# Designing a minibinder for an Aureimonas HPt domain

The target is an HPt domain-containing protein from Aureimonas.

Target sequence: MAAIAPHVLDATPAKEGAAHLCPSRGRPIDLVHLTRQTLGDLALEREVLGLMQRQILAVADRLDLATEAERRQIAHALKGTARNVGAFALSAAAEALETVPGSLPACGALKAEMRRASVFIRSLGG

Starting binder: MKFSEKSEKQLDAILKALSSFKAERSFLERLVDSESSPEEIFYFLNFFESFGIFDESEEEALEEFKEELRKE

In silico complex, binder last:
Amino acid sequence: MAAIAPHVLDATPAKEGAAHLCPSRGRPIDLVHLTRQTLGDLALEREVLGLMQRQILAVADRLDLATEAERRQIAHALKGTARNVGAFALSAAAEALETVPGSLPACGALKAEMRRASVFIRSLGG
Amino acid sequence: MKFSEKSEKQLDAILKALSSFKAERSFLERLVDSESSPEEIFYFLNFFESFGIFDESEEEALEEFKEELRKE
């Protein structure tokens, strides 16, 4: 699959290649960061991605039912784990909700980043 | 690297808490066996803790273990 080169004026299409490529912006999880955190241990890396995925799903179930205080706590925890695995956009969205737990836009943005990360993790495991 | 008697007991408790998390337990055992620095061990304990896999008493044991290692 070599024919990609979409250089016309849509300067962004080239970034939709395989998930293994990209620089900082294109991926929900920085796998170079994660590989460094796990010292190259593939079994641990796979397990950590699974833990992140499970946390994402649990958070999704709880966010809609949570009080603002609970949202703050949930967002705080998610911010930390996302940062540790290299899900920096997800971590930033969690921080935004932690800051303003009643914000519907922040909650929506967090859910979008959770979806992006979950889809990405699933694409690594098949 | 040698741990104090107290640190060894605390490490054993942490490893027991990871009994359901084989990859994490094996990794931590390898860190300890390879004589990784206390800073590396702290980092990975915090890394695992962030996933919420430890209960309250286990988190307390984690903090006590970290405190003991700092004394070295």

Every structure and outcome here is a model's prediction, plausible but untested by experiment.

## The binder's second and third helices

Does the starting design, our first parent, benefit from p.Glu24Lys, p.Arg30Lys, p.Tyr43Gly and p.Phe44His together? Two swaps fall in helix 2 and two in helix 3. The model cannot place the parent reliably on the target, so the old contacts are unknown.

Result: The candidate scores below the parent. Its placement is also uncertain, leaving no contacts to explain the drop.

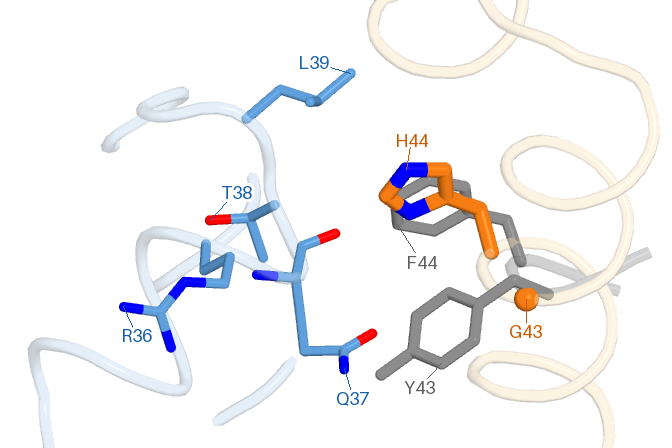
The p.Phe44His and p.Tyr43Gly swaps near target Gln37, Thr38 and Leu39, with old side chains gray, new ones orange and target residues blue. Each close-up shows one of several predicted models, with close polar atoms joined by dashes; the text follows the consensus of the predictions, so the two can differ.

What about p.Ala23Leu in helix 2, combined with p.Asn46Tyr, p.Phe47Leu and p.Phe51Trp in helix 3? Again, the old residues have no established partners.

Result: Predicted affinity falls. The binding mode remains unresolved, and no single swap can be blamed.

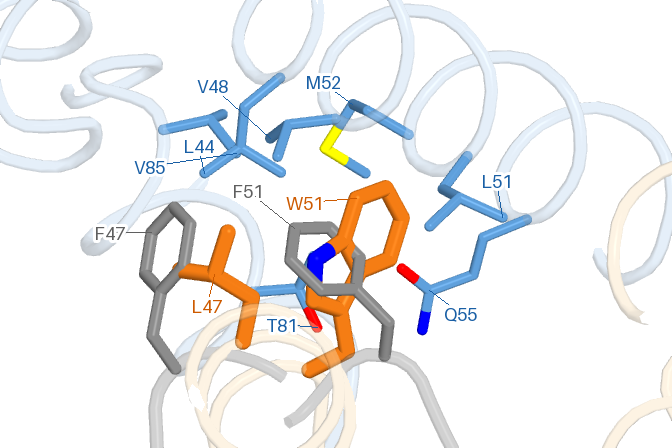
The p.Phe51Trp and p.Phe47Leu swaps near target Val48, Leu51, Thr81 and Val85.

How does p.Phe44Tyr fare alone? It adds a hydroxyl to a helix 3 ring whose contacts are still undefined.

Result: Predicted affinity rises sharply, and this candidate becomes the parent. The binder now has a defined position, with Tyr44 resting against target Gln37 and hydrogen-bonding to its backbone. Phenylalanine's side chain cannot make that bond, and because hydrogen bonds are directional, this one may help fix the binder's orientation.

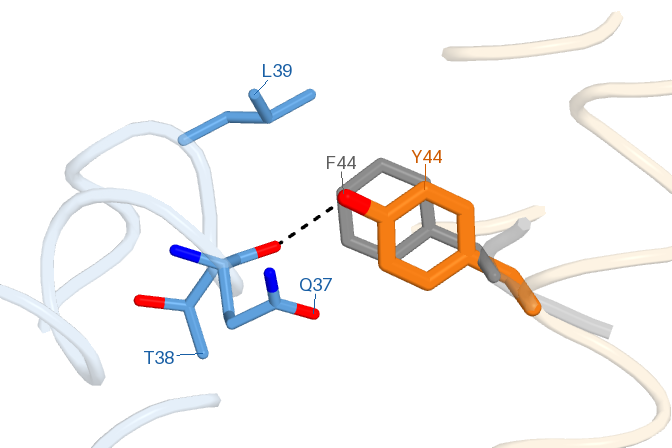
The p.Phe44Tyr swap beside target Gln37, Thr38 and Leu39.

## Contacts around target Leu44 and Val48

What happens with p.Arg30Ile, p.Tyr43Trp, p.Phe47Leu and p.Phe51Tyr at once? In the parent, Arg30 forms a salt bridge with target Asp41, and Tyr43 touches and hydrogen-bonds to target Gln37. Phe47 meets the target's Val48 and Asn84, while Phe51 nestles among its Val48, Leu51, Met52, Thr81 and Val85.

Result: The candidate scores far below the parent and can no longer be placed reliably. Disturbing polar and nonpolar contacts together may be too much, though their shares cannot be separated.

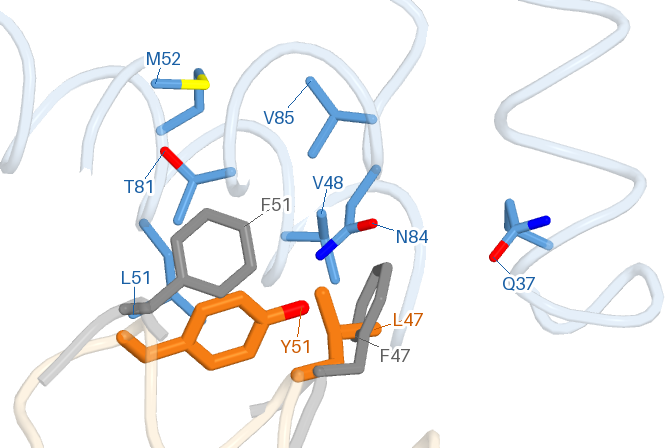
The p.Phe51Tyr and p.Phe47Leu swaps overlaid on the parent's pose, near target Val48, Leu51, Asn84 and Val85.

What does p.Ala23Val do? The binder's small Ala23, in helix 2, lies against target Leu44 and Glu47.

Result: Predicted affinity decreases steeply, and the binding mode becomes uncertain. Valine is bulkier and less comfortable in a helix than alanine, so it may hinder a close approach to the target.

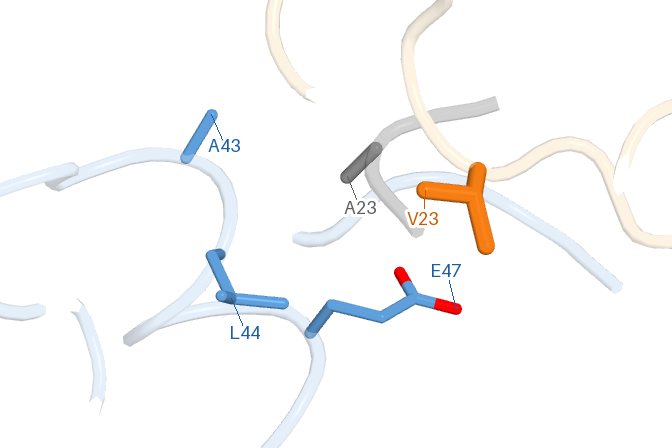
The p.Ala23Val swap facing target Ala43, Leu44 and Glu47.

Can methionine stand in for a ring, as in p.Phe51Met? The binder's Phe51 occupies the largely nonpolar patch around target Val48, Leu51 and Val85.

Result: This candidate scores well below the parent, with no dependable placement. Methionine is hydrophobic too, but its flexible chain probably cannot replace a broad, rigid ring.

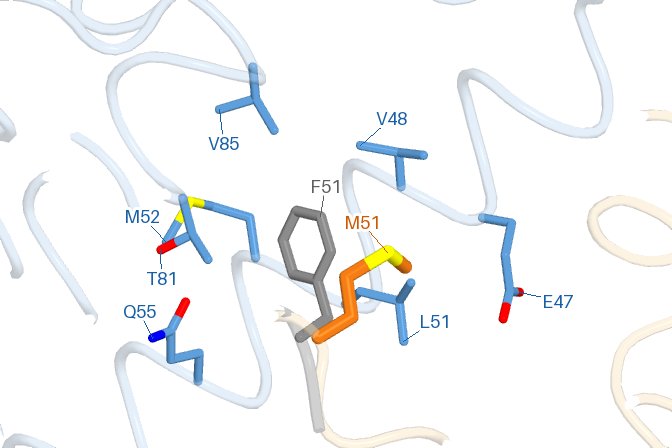
The p.Phe51Met swap overlaid on the parent's pose, among target Val48, Leu51, Thr81 and Val85.

And what of methionine in helix 2, through p.Glu24Met? The binder's Glu24 touches target Leu44 and Glu47, bringing two negative charges close together.

Result: Predicted affinity increases greatly, making this the new parent. Met24 keeps the Leu44 contact and hydrogen-bonds to Glu47 through its backbone. Nearby, binder Phe21 now reaches target Glu47 and Leu51, and the backbone of binder Lys22 also bonds to Glu47. Removing the repulsion likely lets this end of the helix settle, while a nonpolar chain suits the neighboring leucine.

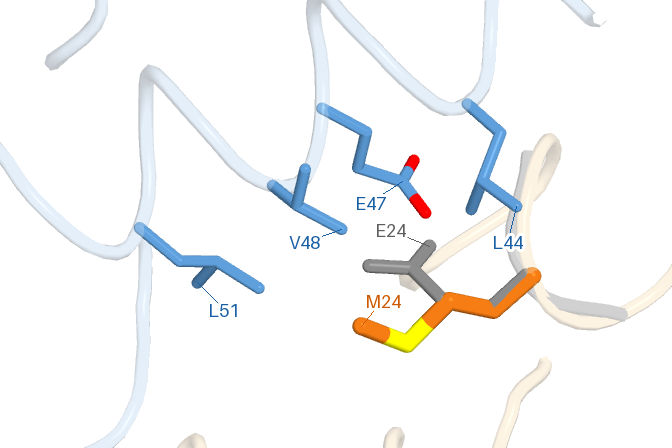
The p.Glu24Met swap near target Leu44, Glu47 and Leu51, with the old binder overlaid on the new pose.

## The binder's surface and the edges of the interface

Does reversing a charge with p.Glu29Lys matter? Glu29, in the binder's helix 2, has no lasting contact with the target.

Result: Predicted affinity is essentially unchanged, so the parent stays. Lys29 finds no steady partner either, which probably explains the indifference.

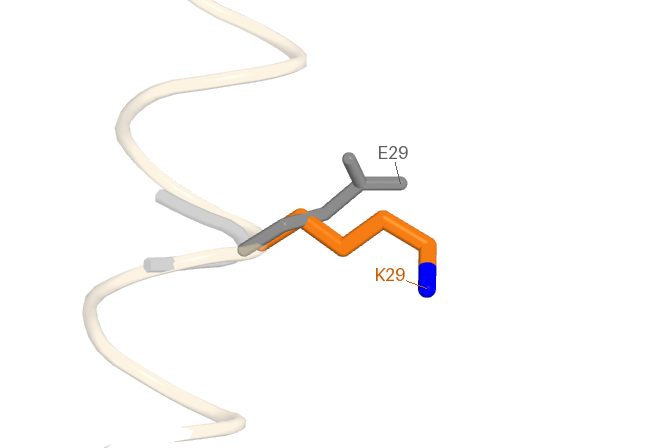
The p.Glu29Lys swap, with no target residue near enough to draw.

What follows from removing a hydroxyl with p.Tyr43Phe? The binder's Tyr43 hydrogen-bonds to target Gln37.

Result: The candidate scores level with the parent and is not kept. Phe43 only grazes Gln37, and binder Phe47 loses contact with target Val48. This hydrogen bond seems dispensable, perhaps because water can satisfy the same groups.

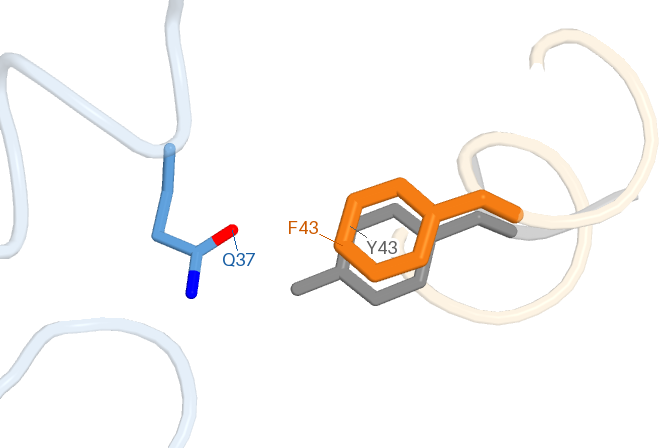
The p.Tyr43Phe swap beside target Gln37.

Does p.Glu59Ile in helix 4 make a difference? The binder's Glu59 has no regular partner on the target.

Result: Predicted affinity holds steady, and the parent remains. Ile59 also stays clear of the interface, so its hydrophobic surface apparently goes unused.

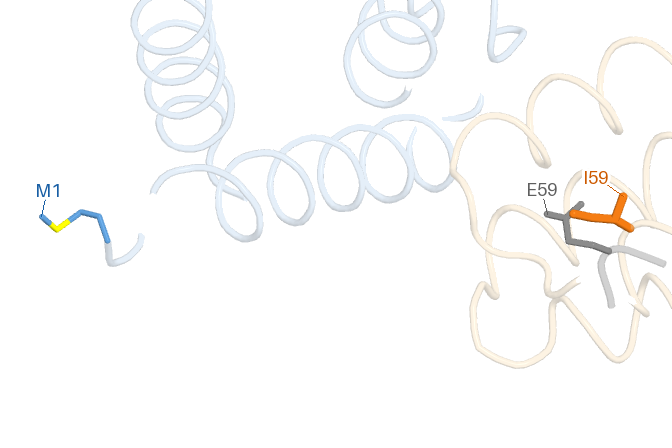
The p.Glu59Ile swap, shown with target Met1.

## Helix 2 and the target's Asp41 to Glu47 stretch

How does this parent respond to p.Ala23Ile? Its Ala23 touches target Ala43, Leu44 and Glu47, and bonds to Glu47 through its backbone.

Result: Predicted affinity decreases. Ile23 touches the same residues, but the backbone bonds from binder positions 22 and 23 to Glu47 disappear. As with valine, a branched side chain seems to obstruct the close fit that alanine allows.

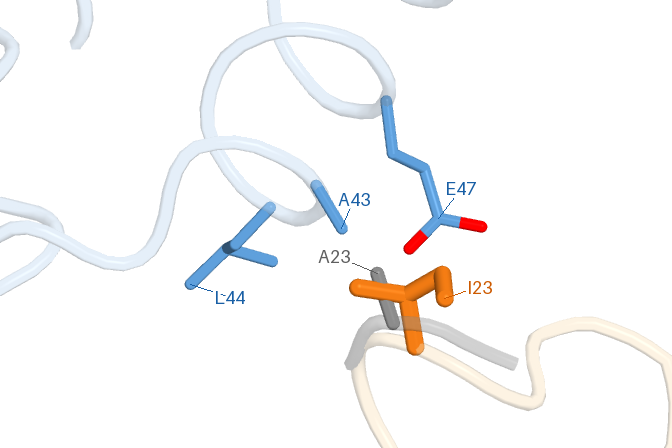
The p.Ala23Ile swap against target Ala43, Leu44 and Glu47.

What if a ring gives way to a small amide, in p.Phe27Asn? The binder's Phe27 lies across target Leu39, Asp41 and Leu44.

Result: The candidate scores about the same as the parent, which is retained. Asn27 still touches Leu39 and gains a hydrogen bond to Asp41, but leaves Leu44. The binder also loses its Arg30 salt bridge and Phe21's contact with target Glu47. The new bond may offset these losses.

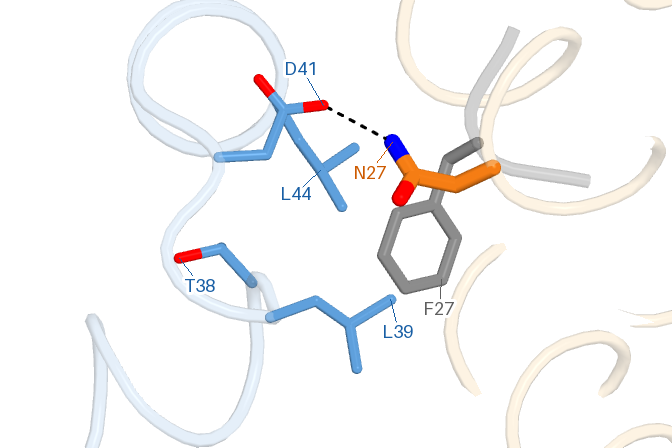
The p.Phe27Asn swap near target Leu39, Asp41 and Leu44.

What comes of combining p.Met1Gln, p.Phe21Ala, p.Lys22Pro and p.Phe42Glu? Binder Phe21, in the loop before helix 2, touches target Glu47 and Leu51, and the backbone of Lys22 bonds to Glu47. Neither Met1 at the terminus nor Phe42 in helix 3 engages the target consistently.

Result: The candidate scores above the parent, and all four swaps carry forward. Ala21 and Pro22 merely brush Glu47, Gln1 and Glu42 stay out of contact, and binder Phe47 lets go of target Val48. These contacts do not explain the gain. Proline may steady the start of helix 2, or shedding nonpolar side chains may help, but no swap is tested separately.

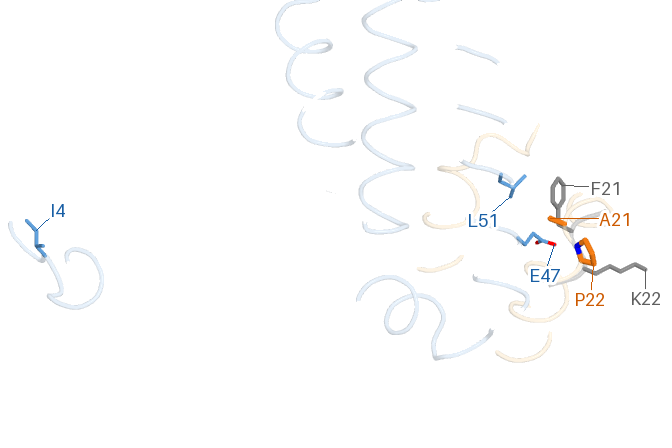
The p.Phe21Ala and p.Lys22Pro swaps near target Glu47 and Leu51.

## The aromatic residues and their neighbors

How does p.Phe51Tyr do by itself? The binder's Phe51 currently sits against target Val48, Leu51, Thr81 and Val85.

Result: Predicted affinity falls. Tyr51 keeps those neighbors and adds a hydrogen bond to the Thr81 backbone. However, binder Ser50 loses its own backbone bond to Thr81, and binder Phe47 trades target Gln37 for Val48. Accommodating the hydroxyl probably shifts the helix, costing more than the new bond returns.

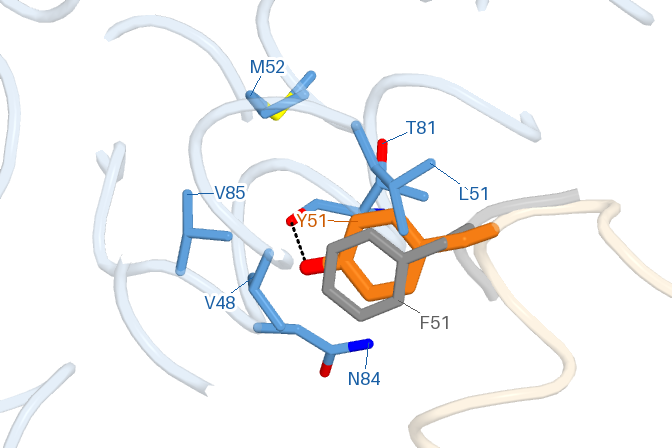
The p.Phe51Tyr swap among target Val48, Leu51, Thr81 and Val85.

What does the same addition do in p.Phe48Tyr? The binder's Phe48, also in helix 3, leans on target Leu44.

Result: This candidate scores below the parent. Tyr48 makes only faint contact with Leu44, although binder Phe47 regains target Val48. A polar tip is likely a poor match beside leucine.

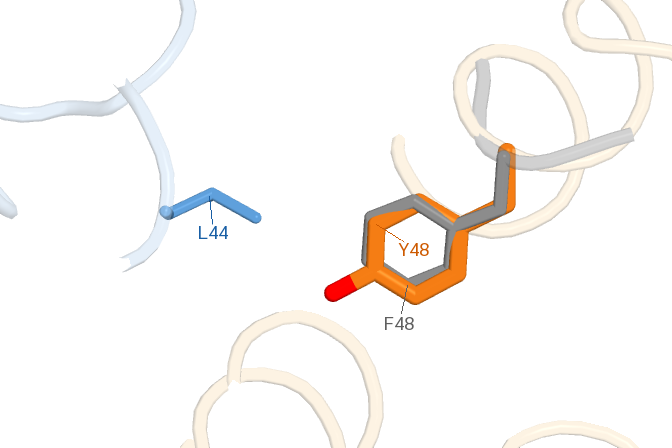
The p.Phe48Tyr swap beside target Leu44.

Where do p.Pro22Lys, p.Phe27Gln, p.Arg30Ser and p.Phe48Gly lead together? Binder Pro22 skims target Glu47, and Arg30 pairs with target Asp41. Phe27 covers the target's Leu39, Asp41 and Leu44, with Phe48 also against Leu44.

Result: Predicted affinity falls a long way, and the model cannot settle on a binding mode. Removing both rings from Leu44 is a plausible cause, as is glycine loosening helix 3, but neither is isolated.

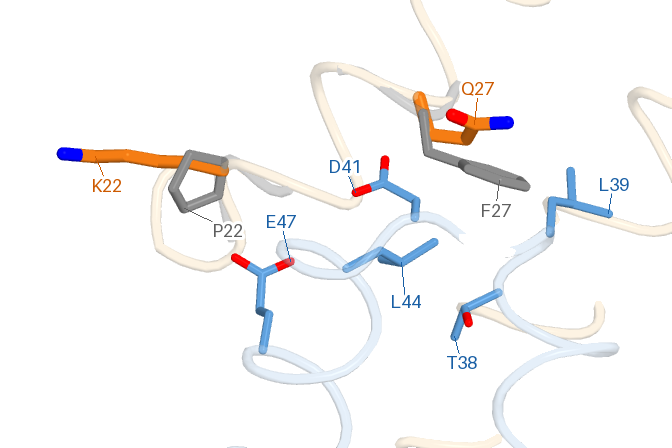
The p.Phe27Gln and p.Pro22Lys swaps near target Leu39, Asp41, Leu44 and Glu47.

What about introducing a charge with p.Phe51Arg? The parent's ring rests on target Val48, Leu51, Thr81 and Val85.

Result: The candidate scores far below the parent and loses its defined placement. Burying a charge among uncharged residues is likely costly, and arginine, like methionine, lacks the ring that seems to fit here.

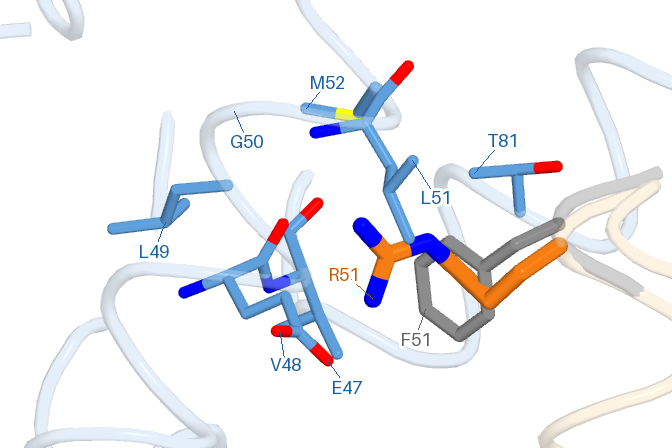
The p.Phe51Arg swap overlaid on the parent's pose, near target Val48, Leu51 and Thr81.

## What this target wants from a binder

The best design carries p.Met1Gln, p.Phe21Ala, p.Lys22Pro, p.Glu24Met, p.Phe42Glu and p.Phe44Tyr. Its predicted affinity is far above the starting design's, and its interface is modelled with confidence.

Final binder: QKFSEKSEKQLDAILKALSSAPAMRSFLERLVDSESSPEEIEYYLNFFESFGIFDESEEEALEEFKEELRKE

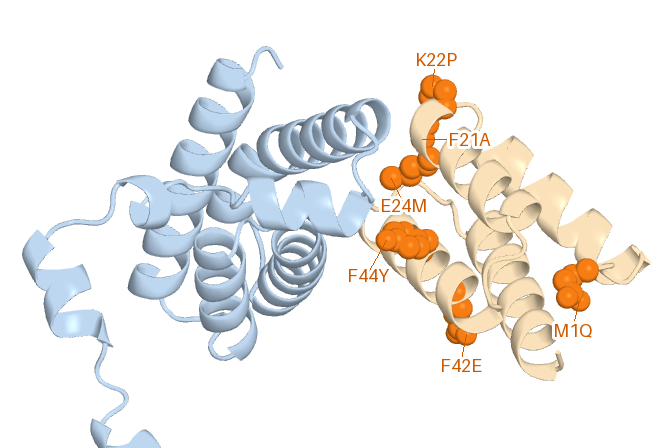
The final complex, with the target pale blue, the binder pale orange and side chains that differ from the start as orange spheres.

On the binder's helix 3, the predictions favor tyrosine at 44, bonded to the target's Gln37 backbone. They favor plain phenylalanine at 48, against target Leu44, and at 51, against target Val48, Leu51, Thr81 and Val85. Tyrosine scores lower at both, and methionine or arginine at 51 much lower. Binder Phe47, Ser50 and Ile53 complete this face, though none is tested alone.

On helix 2, the predictions favor a small alanine at 23 and an uncharged, nonpolar methionine at 24, with their backbone close to target Glu47. Branched side chains at 23 and a negative charge at 24 are best avoided.

The edges appear more forgiving. Binder position 27 accepts phenylalanine or asparagine, position 43 accepts tyrosine or phenylalanine, and Arg30's salt bridge to target Asp41 can be lost when Asn27 bonds there instead. Overall, the model prefers snug nonpolar contacts, supported by hydrogen bonds that leave the surrounding fit intact.